The starting design was a 93-residue minibinder that laid two helices against a globin domain-containing protein from the Bacteroidota/Chlorobiota group.

Target sequence: MTPRQQELVRTSFLLVQSQQSRITELLYEELFRLEPASKALFRGDISEQQKKLMRMLQIAIENIDNKVELQTMLFNLGMIHQSYGVEEHHFVSFGKSLNFALKSVLKEAFTPEVEASWLAAYHYFAVTMKNFPHSSDTVQLPHN

Starting design: SKEVRKELETLFFKALFLVAKYFYEGDLPFEEYRAMLKAASKVNRYIQNDNDDDEEIDEKRKELIELLKELSKALEDKDFKEAEKIRKKIMKV

The binder's first helix ran from F12 and F13, near the target's F75, past L16, F17 and A20 on the target's N76, M79 and I80, to F23 and Y24 beside the target's K52 and Y84. Its second helix set F30, Y33 and L37 against the target's R55, M56, I59 and N76, while binder residues R34 and R45 formed salt bridges with target residues E62 and E69.

All structures and outcomes here were computed, with each effect judged by comparing predicted interfaces rather than by measurement. Each step mutated the parent, meaning the best design up to that point.

The first step combined F17→N and N44→E. F17 had rested on the target's M79, while N44 had touched the target's V68 and hydrogen-bonded to its Q71 and T72. Relative to the parent, the pair greatly weakened the predicted association. No reliable placement of the binder emerged, so there were no contacts to interpret. A polar amide against methionine or a negative charge near the target's E69 might have been costly, but the two could not be separated.

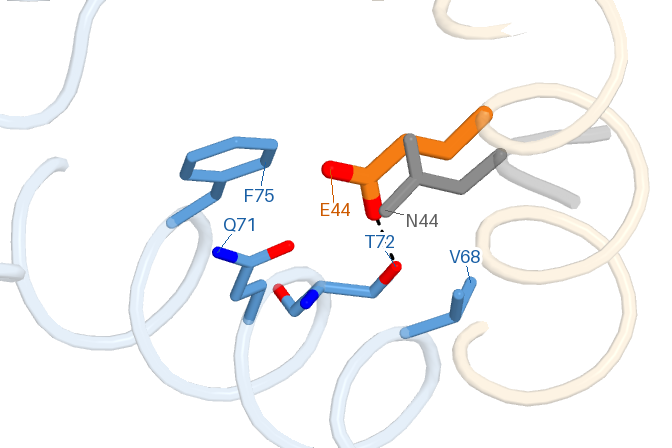
N44→E near the target's V68, Q71, T72 and F75, with the old side chain gray, the new one orange and target residues blue. Only one of the repeated predictions is pictured each time, with dashes for its possible hydrogen bonds; only those that persist from model to model count as bonds in the text.

Next came F30→W and L37→P in the second helix, where F30 had lain against the target's R55 and I59, and L37 against its N76. Predicted affinity fell steeply, and again the binding arrangement was uncertain. Proline lacks the backbone NH that a helix needs, making it a natural suspect, though the bulkier tryptophan might also have fitted poorly.

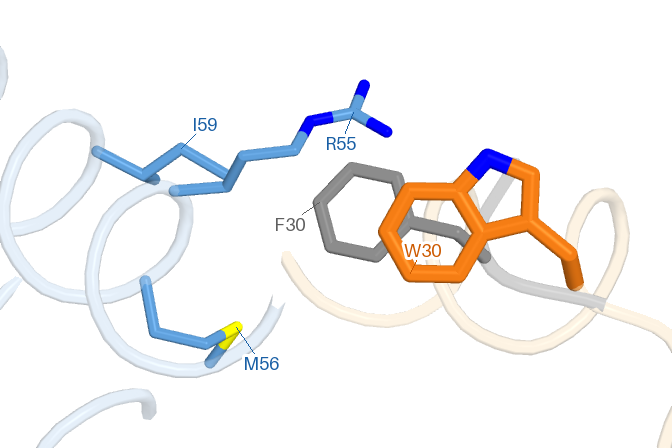
F30→W, laid onto the parent's pose, beside the target's R55, M56 and I59.

F23→Y added a hydroxyl to a first-helix ring that touched the target's K52. With it, the binder was expected to bind about as before. Y23 kept that contact, reached the target's M56 and made a backbone hydrogen bond with K52. Additional contacts need not add up to a better interface, and the parent was retained.

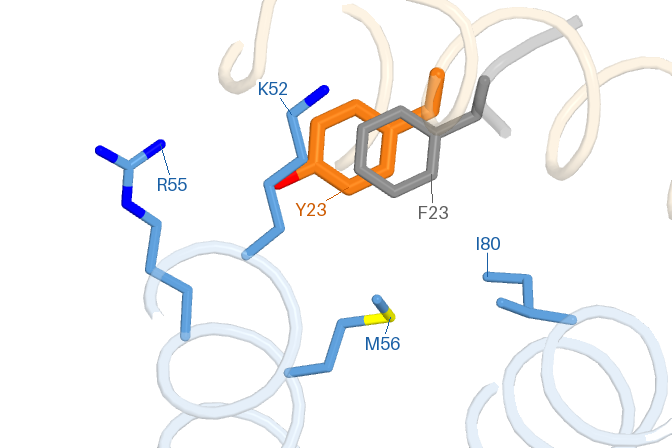
F23→Y with the target's K52, R55, M56 and I80.

The following step paired F23→Y with Y24→F. The old rings had touched the target's K52 and its I80 and Y84, respectively. Together, the mutations increased the binder's predicted affinity. Y23 behaved as before, while F24 settled among the target's Q49, K52, L53 and Y84, with a backbone hydrogen bond to K52. The binder's Y33 and L37 also reached the target's I59. Since F23→Y alone had been neutral, the gain pointed to Y24→F, at least alongside Y23. Removing the hydroxyl probably let the ring sit more comfortably against nonpolar atoms. Both mutations entered the new parent.

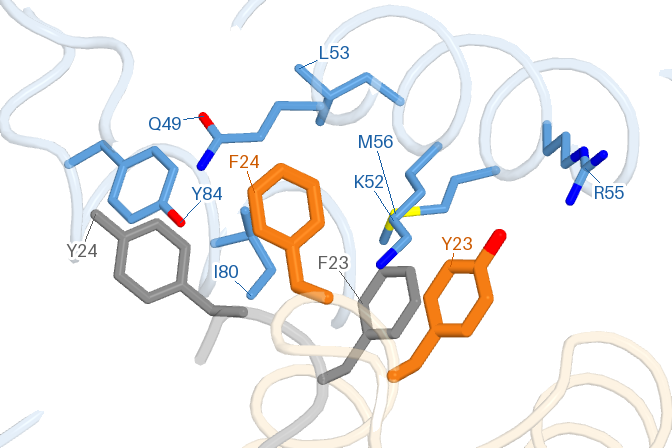
Y24→F and F23→Y among the target's Q49, K52, L53, R55, M56, I80 and Y84.

R45→N shortened a second-helix residue that touched the target's V68 and formed a salt bridge with its E69. This left predicted binding essentially as it was, and the parent stood. N45 still met V68, but the salt bridge was gone. That pairing apparently contributed little, as is common where water competes for the charges.

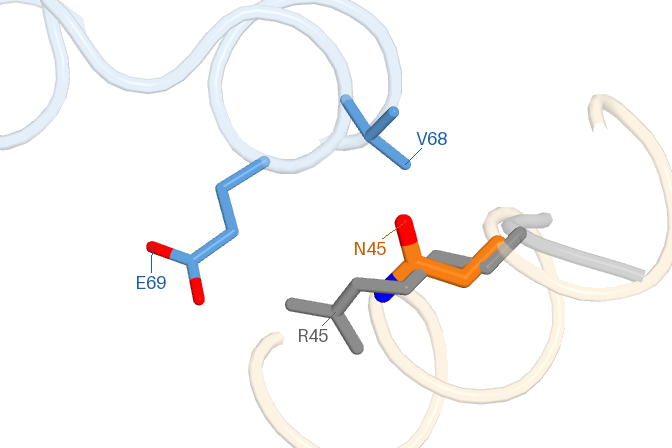
R45→N beside the target's V68 and E69.

A turn earlier in that helix, S41→L replaced a serine lying against the target's E69. The modelled association became much weaker than the parent's. L41 still touched E69, while the binder's F12 lost the target's T72 and F75, and F13 lost the target's F132. A bulky, nonpolar side chain may have been a poor neighbor for the carboxylate and nudged the binder out of place.

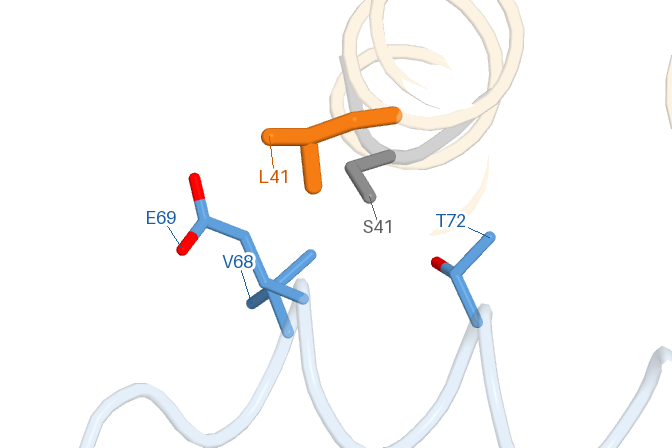
S41→L near the target's V68, E69 and T72.

A20→H put an imidazole ring where a first-helix methyl group had met the target's I80. Computed affinity dropped sharply. H20 touched the target's N76 as well as I80, but the binder's L16 lost its backbone hydrogen bond with N76, and F12 and F13 lost contacts too. The helix probably lay too close to the target here to accommodate a ring.

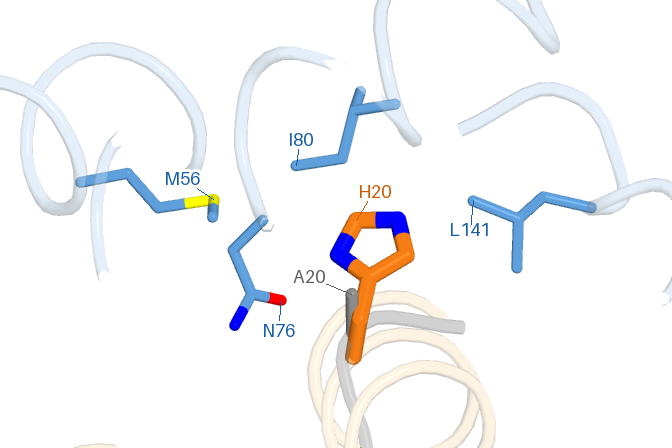
A20→H with the target's M56, N76, I80 and L141.

K6→E reversed a charge near the binder's N terminus, where the lysine had no lasting contact with the target. The binder was predicted to bind much as before, so the parent stayed. E6 found no partner either, suggesting that charge mattered little this far from the interface.

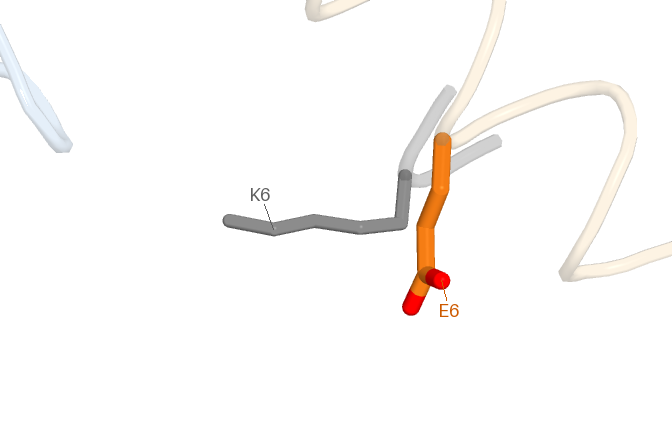
K6→E, with no target residue close enough to be drawn.

The next step joined F24→Y with S41→A. F24 had sat among the target's Q49, K52, L53 and Y84, and S41 against its E69. The changes decreased predicted affinity. Y24 retained L53 and the backbone hydrogen bond with K52 but lost Q49 and Y84, while A41 still touched E69. This fitted the earlier preference for phenylalanine at position 24, although the alanine's share was unknown.

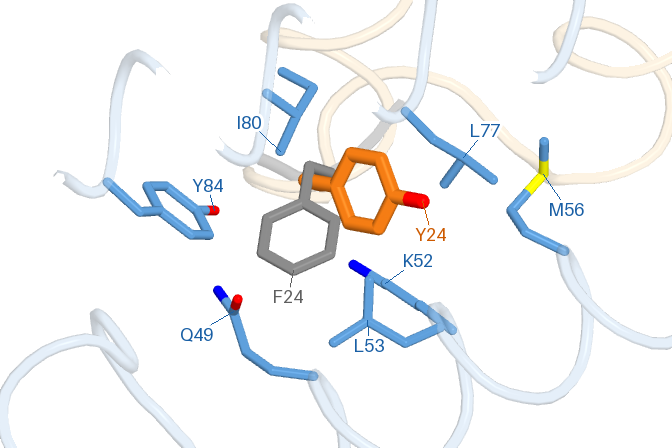
F24→Y among the target's Q49, K52, L53, M56, L77, I80 and Y84.

K14→R altered a first-helix lysine that only grazed T138 and V139 in the target's tail. Predicted binding stayed about level, and the mutation was not kept. R14 formed no persistent contact, so exchanging one positive side chain for another at this margin seemed immaterial.

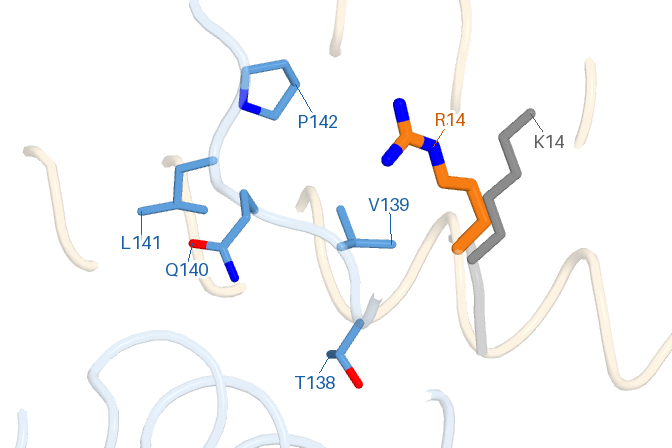
K14→R near the target's tail, from T138 to P142.

F13→I and Y23→H then changed two aromatic residues of the first helix. F13 had touched the target's F75, M79, F132 and P133, and Y23 its K52 and M56. Relative to the parent, the pair weakened the modelled association. I13 kept only M79 and P133, and H23 only the backbone hydrogen bond with K52. The neighboring F24 also lost the target's Q49 and Y84. Both replacements offered less nonpolar surface, a plausible cost that could not be assigned to either alone.

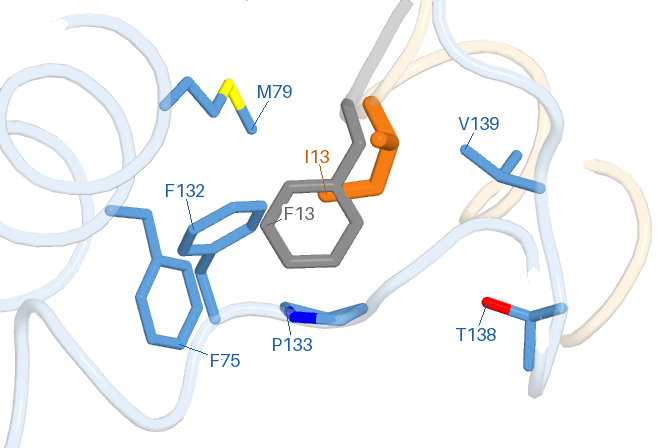
F13→I with the target's F75, M79, F132, P133, T138 and V139.

N44→F exchanged the amide that touched the target's V68 and hydrogen-bonded to its Q71 and T72 for an aromatic ring. Predicted affinity rose. F44 gave up those hydrogen bonds and lay against V68, Q71 and the target's F75. Covering the valine and phenylalanine was probably worth more than the polar bonds. Elsewhere, the binder's E9 and F13 reached the target's H134. F12 and F13 shed the same contacts they had lost with S41→L, so those losses alone were unlikely to explain that earlier result. This design became the parent.

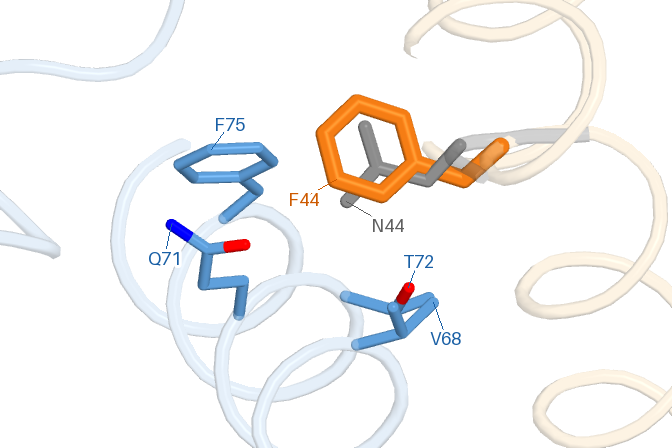
N44→F against the target's V68, Q71, T72 and F75.

F12→H came together with A20→L. By then F12 only brushed the target's T72, while A20 still rested on its I80. The variant was expected to bind far less avidly. H12 had no stable partner, and L20 pressed against the target's M56, N76 and I80, while the binder's E9 and F13 lost the target's H134. The histidine could have contributed, but position 20 had now been enlarged in both polar and nonpolar ways with a large loss each time, suggesting a shortage of room.

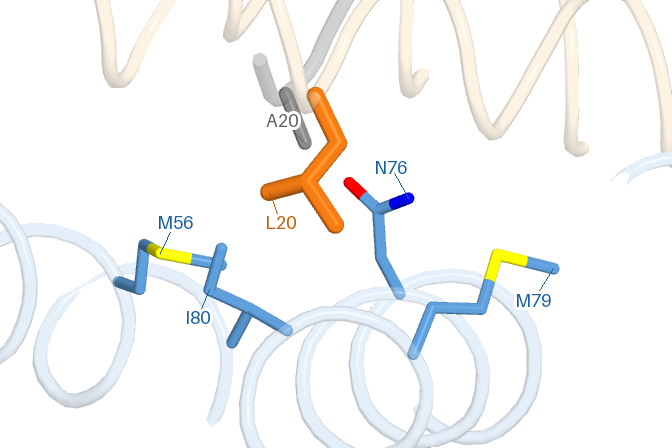
A20→L among the target's M56, N76, M79 and I80.

E9→R reversed the charge of the first-helix glutamate that touched and hydrogen-bonded to the target's H134. The change lowered the binder's computed affinity. R9 held no contact, the binder's F13 also lost H134, and F17 lost the target's L141. Glutamate can accept a hydrogen bond from histidine, which arginine's side chain cannot, so it may have helped hold the target's tail in place.

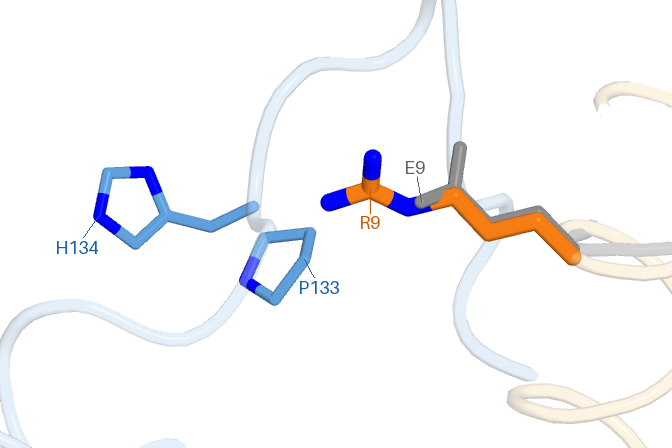
E9→R near the target's P133 and H134.

E31→I replaced a second-helix glutamate at the fringe of the target's R55. Its effect was to weaken predicted binding. I31 made no regular contact, and the binder's E25 and G26 lost hydrogen bonds with the target's Y84 and K52, respectively. The local contacts did not explain this well, though a longer-range attraction to R55 might have been lost.

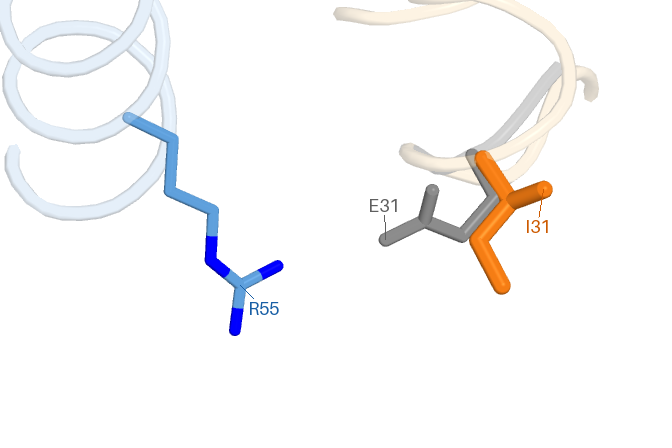
E31→I beside the target's R55.

F17→G removed a side chain that lay across the target's M79, S83 and L141. The modelled association was about the same as the parent's, and the parent was kept. G17 scarcely reached M79 and L141, so the ring seemed dispensable despite its contacts. This cast doubt on loss of that ring as the cause of the first step's result, although that step had used a different replacement and parent.

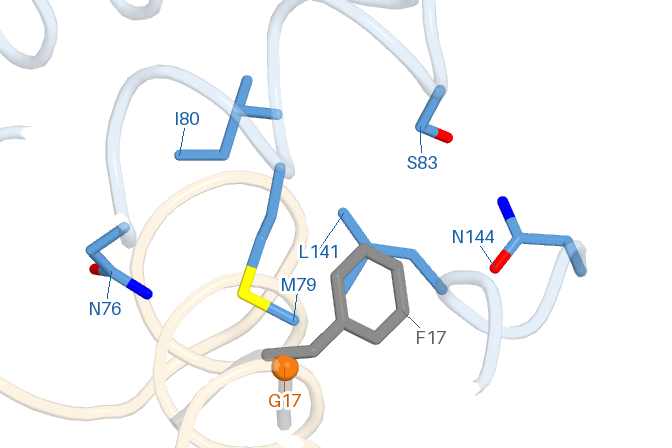
F17→G with the target's N76, M79, I80, S83, L141 and N144.

E9→Q was combined with F30→L. E9 had bonded to the target's H134, and F30 had covered its R55 and I59. Predicted affinity declined. Q9 turned to the target's V139, touching it and hydrogen-bonding to its backbone, while L30 fell almost out of reach of R55 and I59. Losing H134 echoed E9→R, but the smaller side chain at position 30 could also have been responsible.

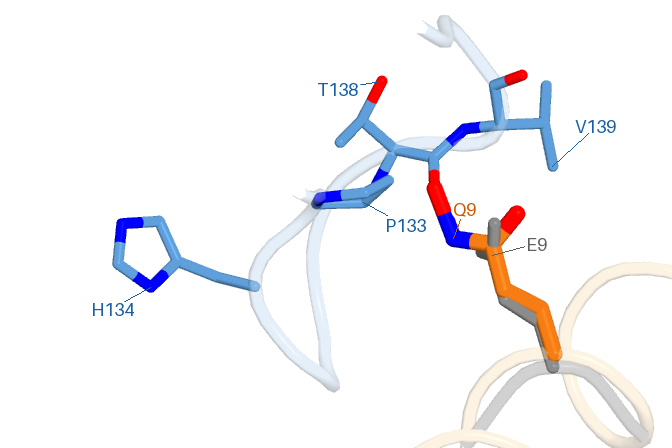
E9→Q near the target's P133, H134, T138 and V139.

F24→N and F44→M were then made together. F24 had nestled among the target's Q49, K52, L53, I80 and Y84, and F44 against its V68, Q71 and F75. The binder was predicted to bind much less avidly. N24 kept only a backbone hydrogen bond with K52, M44 retained V68 and F75, and the binder's contacts with the target's H134 disappeared. The lost packing at position 24 looked the likelier cause, though neither mutation was tested alone.

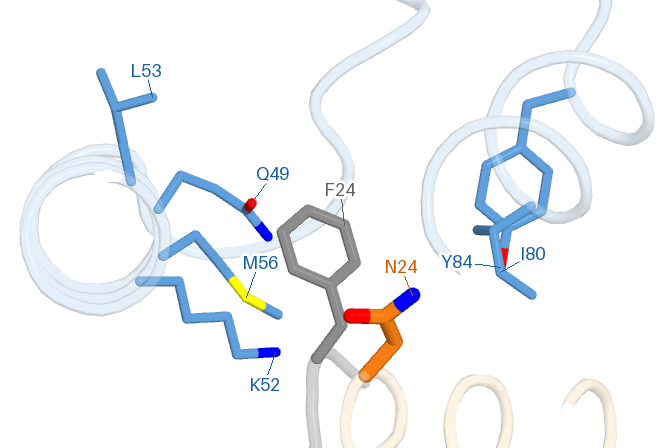
F24→N among the target's Q49, K52, L53, M56, I80 and Y84.

The best design overall was therefore the one carrying F23→Y, Y24→F and N44→F. It had a confidently modelled interface and was predicted to bind better than the starting design.

Final design: SKEVRKELETLFFKALFLVAKYYFEGDLPFEEYRAMLKAASKVFRYIQNDNDDDEEIDEKRKELIELLKELSKALEDKDFKEAEKIRKKIMKV

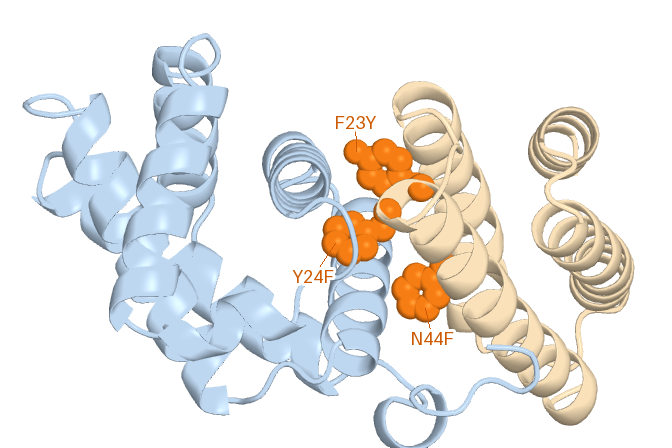
The final complex, with the target pale blue, the binder pale orange and the side chains that differ from the start as orange spheres.

Taken together, the predictions favored a phenylalanine at each end of the binding site: binder position 24 among the target's K52, L53, I80 and Y84, and position 44 over its V68 and F75. Between them they favored small side chains, with alanine at 20 against the target's I80 and serine at 41 beside its E69 and T72. They also preferred glutamate at 9, facing the target's H134, and at 31, near its R55.

The case for aromatic rings at binder positions 13, 23 and 30 was weaker, since these were removed only in paired mutations. The binder's L16, Y33 and L37 sat centrally around the target's N76, but none was tested alone. Positions 6, 14, 17 and 45 tolerated the single changes tried. The predictions argued against bulk at 20 or 41 and a positive charge at 9, and, less cleanly, against polar groups at 24, a negative charge at 44 and proline within the second helix.